User: The target is a DUF4952 domain-containing protein from Pseudomonadota. Its site combines a hydrophobic N-terminal helix with strands and loops bearing both nonpolar and acidic side chains.

Target sequence: MTLAQLIVATFIALSFSSAGLAAPRDNASAAVHAGSEGGPACGDLLLDLQHKPPHLEFVGCRADVLYGLKALVADYQVEGRYAAAVEGYFIKVAHLPALGFYCCGWDSIGKVGRDGELHEGALSFEVSMGSGETLVNRREDWSRIPLFHVGVTRYLEEP

Starting minibinder, 89 residues: SEEEEKKIEERLKKILEELRKAQEEFSKAFKEAQKTGKKNENYKKKKEKYKKAREKAIEELKKLKPKSSEIKKIVLEIIYLLKRGKYFN

Give me a call on these binder edits: E to L at position 17, A to N at 33, L to V at 82 and R to L at 84. Keep, cut, or indifferent?

Reply: Cut; predicted binding worsens greatly. All structures and outcomes here are computed, not measured. In the parent sequence, the best so far, binder E17, A33 and L82 touch target L6, L135 and L14 respectively, while R84 forms a salt bridge with target D107. Leucine cannot supply that charge, but the design has no reliable pose to show what fails.

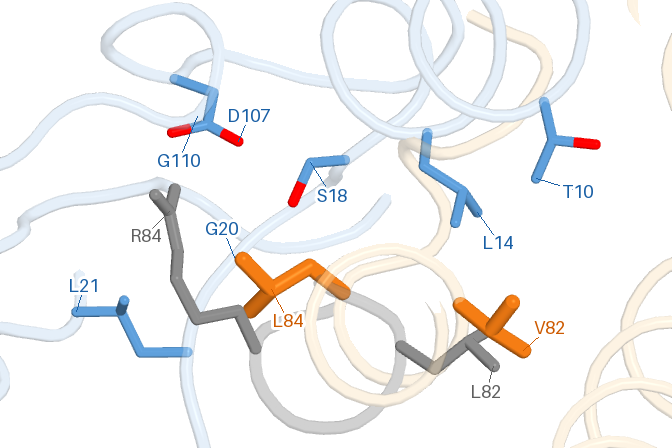
R to L at position 84 and L to V at 82, overlaid on the parent pose near target L14 and D107, with old side chains gray, new ones orange and target residues blue. Each close-up shows one of several predicted models, with close polar atoms joined by dashes; the text counts only contacts that most of the models share.

User: If the parent sequence acquires L to A at position 16, K to A at 47 and E to Y at 77, which direction does binding move?

Reply: Sharply downward, the prediction says. Binder L16 rests against target L6 and I7; in a shifted pose, the smaller alanine meets T10 and F11 instead. Binder A47 loses the salt bridge to target E133, and Y77 gives up the hydrogen bond to target Y67 for glancing contacts. Any of these losses could contribute.

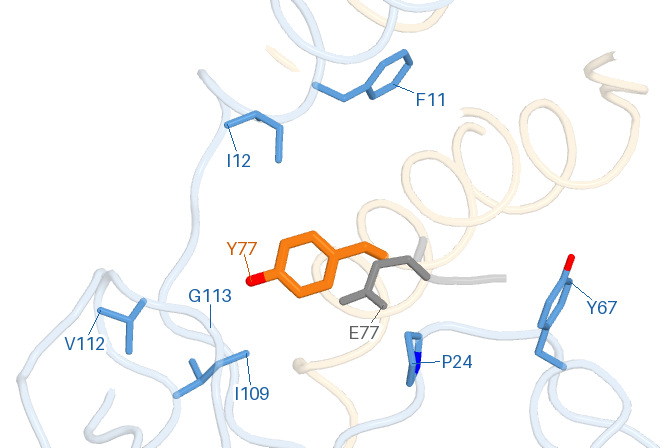
E to Y at position 77, with target F11, P24, Y67 and I109.

User: True or false: F to Y at position 30, A to L at 33, K to R at 39 and R to Y at 84 would boost affinity.

Reply: False; predicted affinity stays about level, in a different pose. Binder Y30 adds a hydrogen bond to the target's T134 backbone, while L33 and R39 still reach target L135 and E133 respectively. Binder Y84 trades a salt bridge for packing and a backbone hydrogen bond at target C103. Gains may offset losses, and the parent sequence stays.

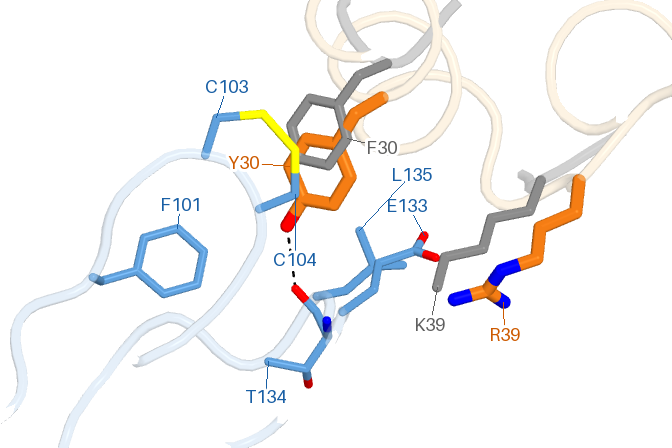
F to Y at position 30 and K to R at 39 near target E133 and T134, with the old binder overlaid on the new pose.

User: What is your best estimate for F to T at position 30, K to E at 38, K to Q at 86 and Y to F at 87: do they strengthen, weaken or preserve binding?

Reply: They strengthen it, by this prediction, and all four enter the parent sequence. Binder Q86 removes a positive charge near target R62, plausibly easing repulsion. As the pose shifts, binder residue 87 moves from target H149 to G132 and E133, and binder F88 takes over H149. The binder's smaller T30 retains only target C104, and E38, like the lysine, just grazes target L135. No edit can be credited alone.

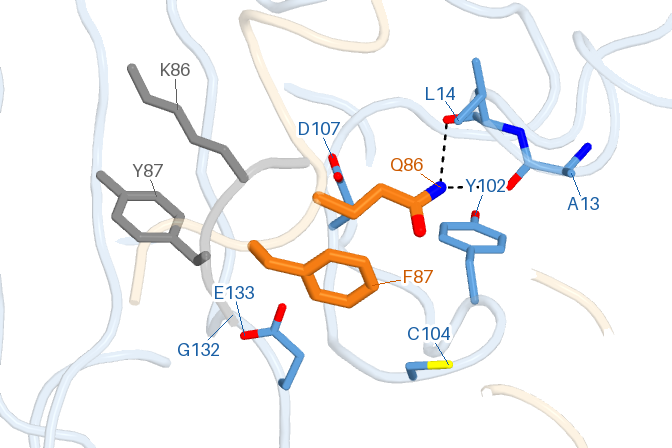
Y to F at position 87 and K to Q at 86, with target C104, G132 and E133.

User: Do L to E at position 16, E to V at 38, K to L at 39 and L to F at 81 make the association less stable?

Reply: Yes, much less stable in the prediction, with no dependable pose. Binder L16 lies against target L6, I7 and T10, a largely nonpolar patch where a charge is probably costly. Binder L81 fits among target F11, L14, S15 and I109, which a rigid ring may crowd. The other edits alter the binder loop beside target L135.

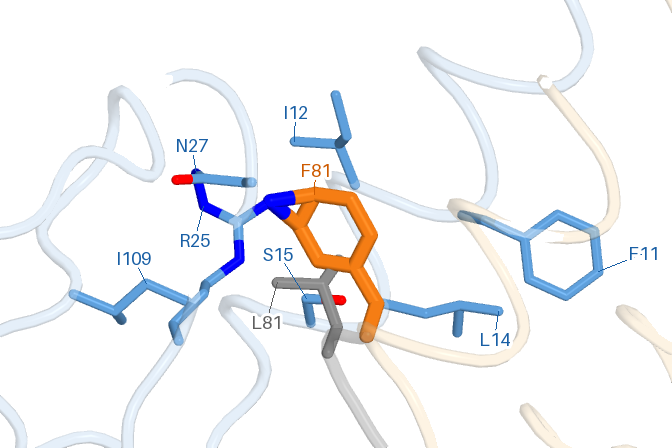
L to F at position 81, with target F11, L14, S15 and I109.

User: Keep, cut, or indifferent: L to F at position 16, Y to E at 50 and I to M at 74?

Reply: Cut; modelled binding is much worse. Binder F16 keeps target L6 and T10 but loses I7, binder M74 moves from target I7 to V8 and F11, and binder E50 loses a faint touch on target L14. The pose shifts, suggesting that shape matters along this helix as well as hydrophobicity.

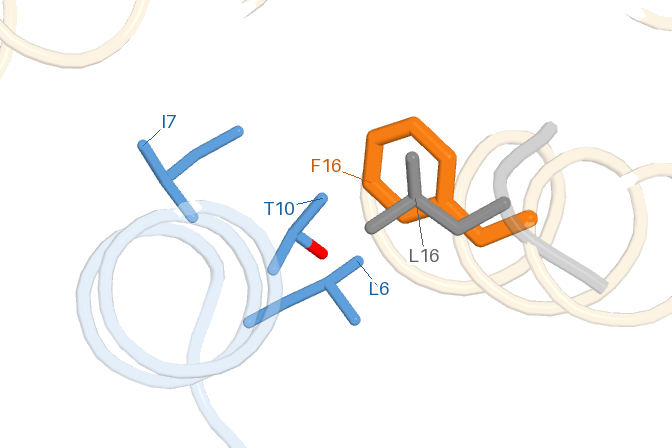
L to F at position 16 near target L6, I7 and T10, with the old binder overlaid on the new pose.

User: Suppose the parent sequence takes E to K at position 17, R to K at 20, Q to N at 86 and N to L at 89. Where does binding go?

Reply: Probably nowhere; it is predicted to stay flat, so the parent sequence stands. Binder positions 17 and 20 let go of target L6 and M1, and binder 86 still has no lasting partner. Binder L89 forfeits hydrogen bonds to target S131 and H149. These contacts appear dispensable here.

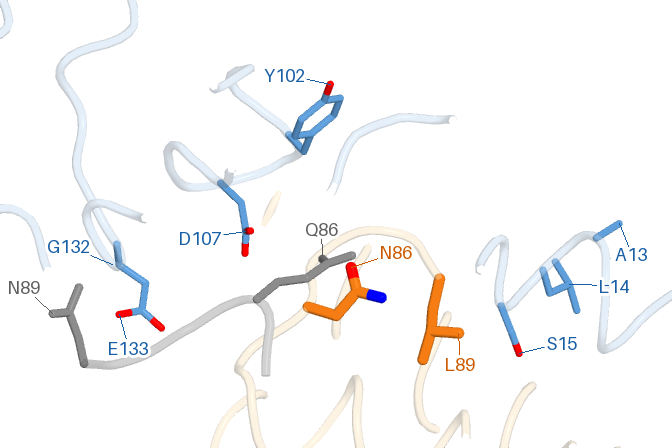
Q to N at position 86 and N to L at 89, with target S15, G132 and E133.

User: True or false: E to H at position 9, L to F at 16 and Q to R at 34 would raise affinity.

Reply: False; predicted affinity falls steeply, and the pose is uncertain. In the parent, binder E9 touches target L3, and Q34 hydrogen-bonds to the target's L135 backbone, which the longer arginine may not manage. Phenylalanine at binder position 16 is again a suspect, though never tested alone.

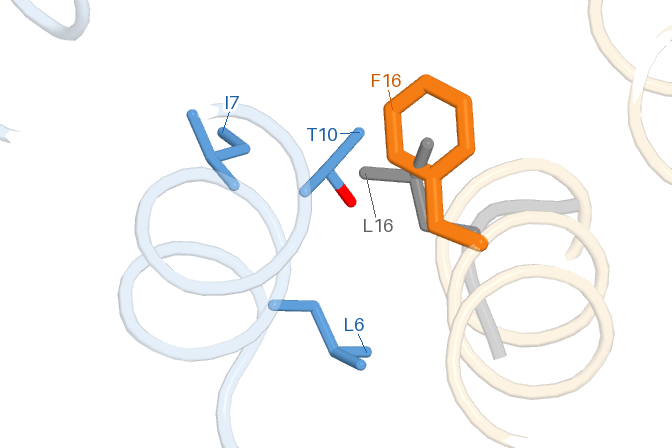
L to F at position 16, overlaid on the parent pose near target L6, I7 and T10.

User: Do you estimate that Y to E at position 43, L to M at 82 and F to H at 88 strengthen, weaken or preserve binding?

Reply: They weaken it greatly, by the computed estimate. Binder Y43 covers target L135, L82 meets target L14, and F88 lies against target G130 and H149. More polar residues at 43 and 88 may undo that packing, but no trustworthy pose confirms it.

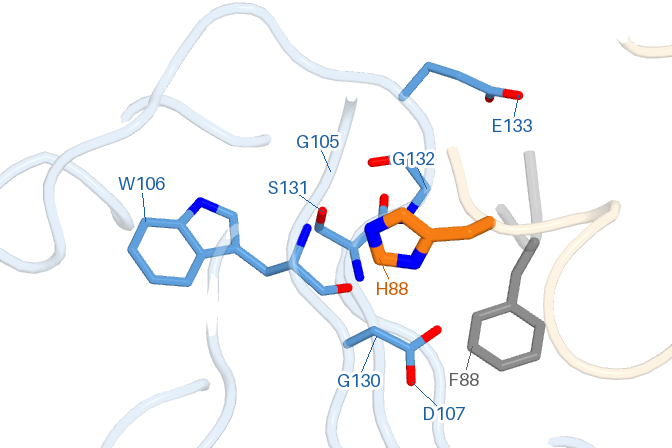
F to H at position 88, overlaid on the parent pose near target G130, S131 and G132.

User: Is the association less stable with F to K at position 26, S to Y at 27, K to N at 47 and E to D at 77?

Reply: Yes, it is predicted to be far less stable. Binder K26 gains a salt bridge to target E133 and Y27 settles against target C103, but N47 nearly loses E133. The shorter binder D77 still touches target Y67 without hydrogen-bonding to it, and binder Q34 releases target L135. The losses apparently outweigh the gains.

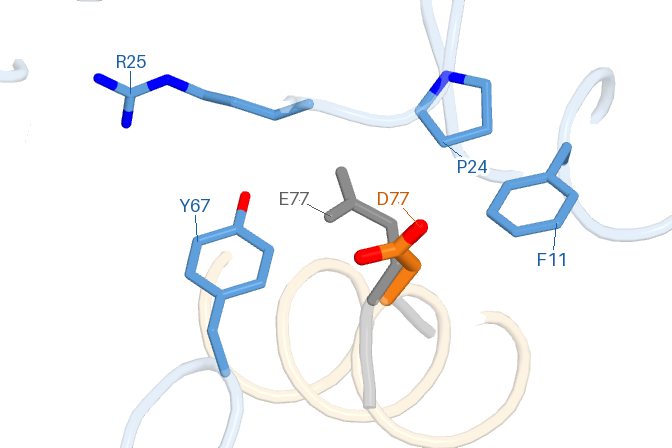
E to D at position 77, with target F11, P24 and Y67.

User: Give me a call on E to W at position 9, A to E at 33 and Y to I at 43: keep, cut, or indifferent?

Reply: Cut; expected binding drops a long way, and no clear pose emerges. Binder A33 and Y43 both contact target L135, so adding a charge and removing a ring may spoil its nonpolar cover. Binder W9 also adds considerable bulk beside target L3.

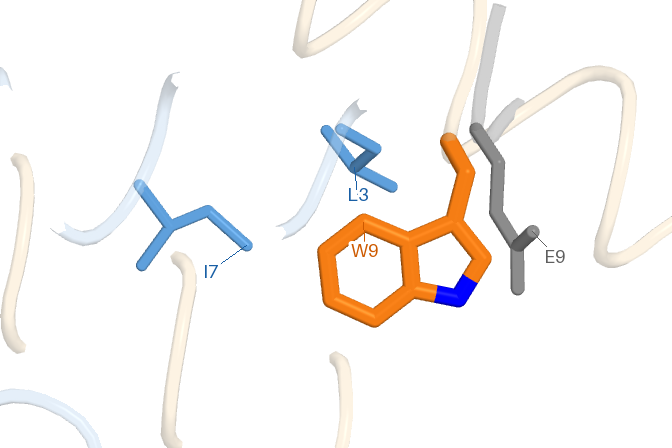
E to W at position 9, overlaid on the parent pose near target L3 and I7.

User: If the parent sequence acquires E to K at position 9, K to Y at 63 and L to Y at 76, which way does binding move?

Reply: Upward, according to the prediction, and this design becomes the parent sequence. Binder Y76 extends leucine's contact with target Y67 to G68, while Y63, like the lysine, has no stable partner. Packing along the target helix also rearranges: binder residues 9 and 12 move from target L3 to L14, and binder L82 does the opposite. The gain may come from this arrangement, the broader ring at 76, or both.

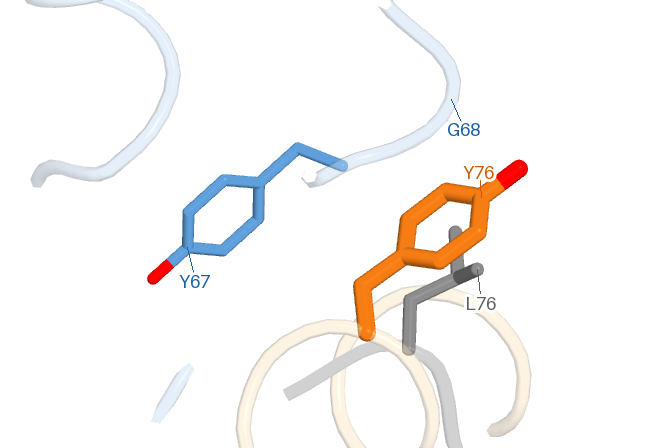
L to Y at position 76, with target Y67 and G68.

User: True or false: L to Y at position 19, F to Y at 26, L to V at 81 and R to K at 84 would boost affinity.

Reply: False; computed affinity goes far down. Binder L81 contacts target L3 and L6, and the shorter valine holds neither. Binder K84 keeps the salt bridge to target D115 but loses D107. In the shifted pose, binder Y19 trades target I7 for F11, and Y26 trades target E133 for C103. Lost reach at 81 and 84 is a plausible cause.

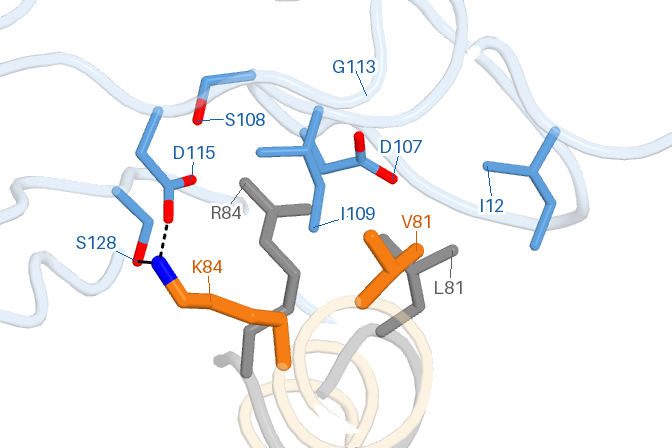
R to K at position 84 and L to V at 81, with target D107, I109, D115 and S128.

User: By your best estimate, do R to K at position 20, T to I at 30, Q to R at 34 and N to L at 89 strengthen, weaken or preserve binding?

Reply: They weaken predicted binding severely, leaving the pose unresolved. Binder R20 touches target I7 and N89 bonds to target S131 and H149, but both edits appear in a neutral design on the previous parent. Suspicion therefore leans toward binder R34, which may lose glutamine's bond to the target's L135 backbone, or I30, which adds bulk near target C103 and C104.

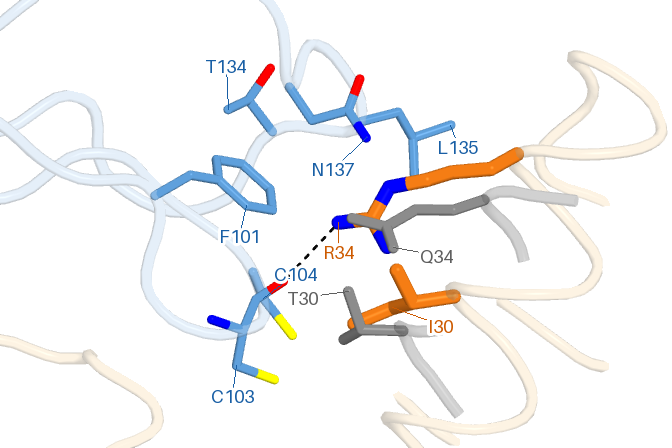
Q to R at position 34 and T to I at 30, with target C103, C104, L135 and N137.

User: Do Q to R at position 23, Y to R at 76 and F to R at 87 destabilize the association?

Reply: No, modelled stability is about the same, and the parent sequence stays. Binder R23 still meets target C103. The pose shifts, with binder R76 leaving target Y67 and G68 for the target's N-terminus, and R87 gaining a salt bridge to target D75. New polar contacts may compensate for lost aromatic packing.

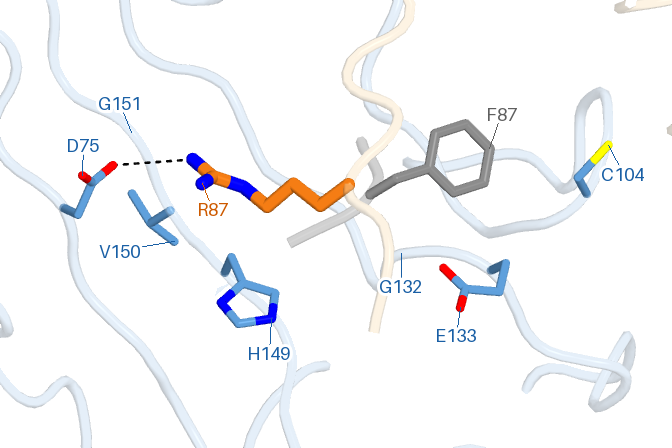
F to R at position 87, with target D75, E133 and H149.

User: Keep, cut, or indifferent: E to I at position 77, R to I at 84, F to G at 87 and F to M at 88?

Reply: Cut; predicted binding suffers heavily. Binder I77 cannot form glutamate's hydrogen bonds to target N27 and Y67, and I84 loses the salt bridges to target D107 and D115. Binder G87 and M88 surrender ring contacts with target C104, E133 and H149. These losses probably add up, and the pose shifts too.

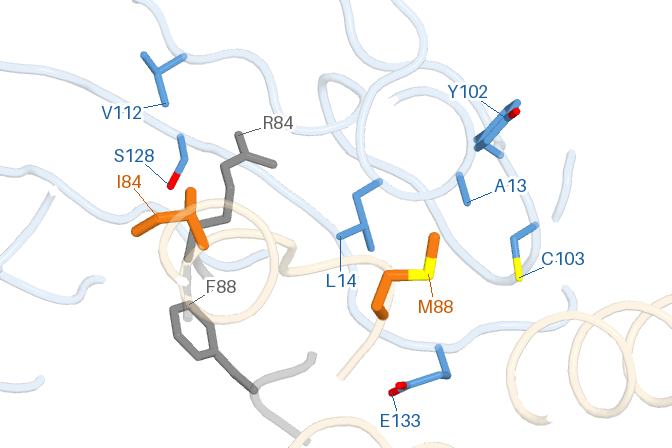
F to M at position 88 and R to I at 84 near target Y102, S128 and E133, with the old binder overlaid on the new pose.

User: Which design is best overall, and what does this target want from a binder?

Reply: The best predicted design carries K9, T30, E38, Y63, Y76, Q86 and F87, and its interface is modelled with confidence.

Final sequence: SEEEEKKIKERLKKILEELRKAQEEFSKATKEAQKTGEKNENYKKKKEKYKKAREKAIEELKYLKPKSSEIKKIVYEIIYLLKRGQFFN

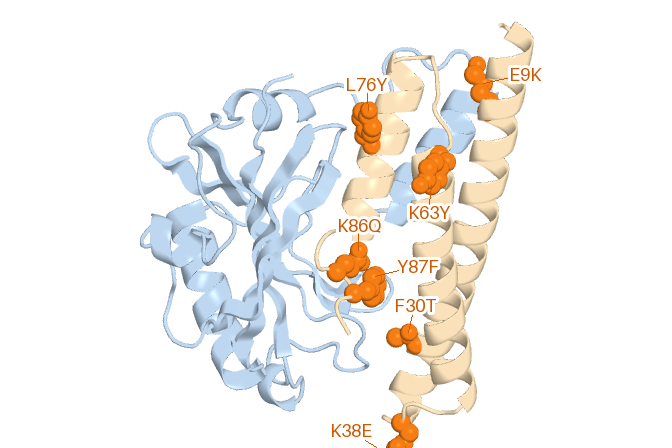
The whole final complex, with the target pale blue, the binder pale orange and side chains that differ from the start as orange spheres.

The predictions favor leucines at binder positions 16, 81 and 82 against the target's hydrophobic helix, with binder Y43 and the hydrogen-bonding Q34 around target L135. They favor aromatic packing from binder F26 and F87 at target C104 and E133, F88 at target H149, and Y76 and Y80 at target Y67. The main polar anchors appear to be binder E77, long enough to hydrogen-bond to target Y67, and R84, paired with target D107 and D115. Designs with tyrosine at 84, or arginines at 76 and 87, hold level in altered poses.

Because the edits come in groups, each preference is an inference. The predictions argue against resizing those leucines, putting charge at binder 16, 33 or 43, shortening E77, placing arginine at 34, or keeping a positive charge at 86 near target R62.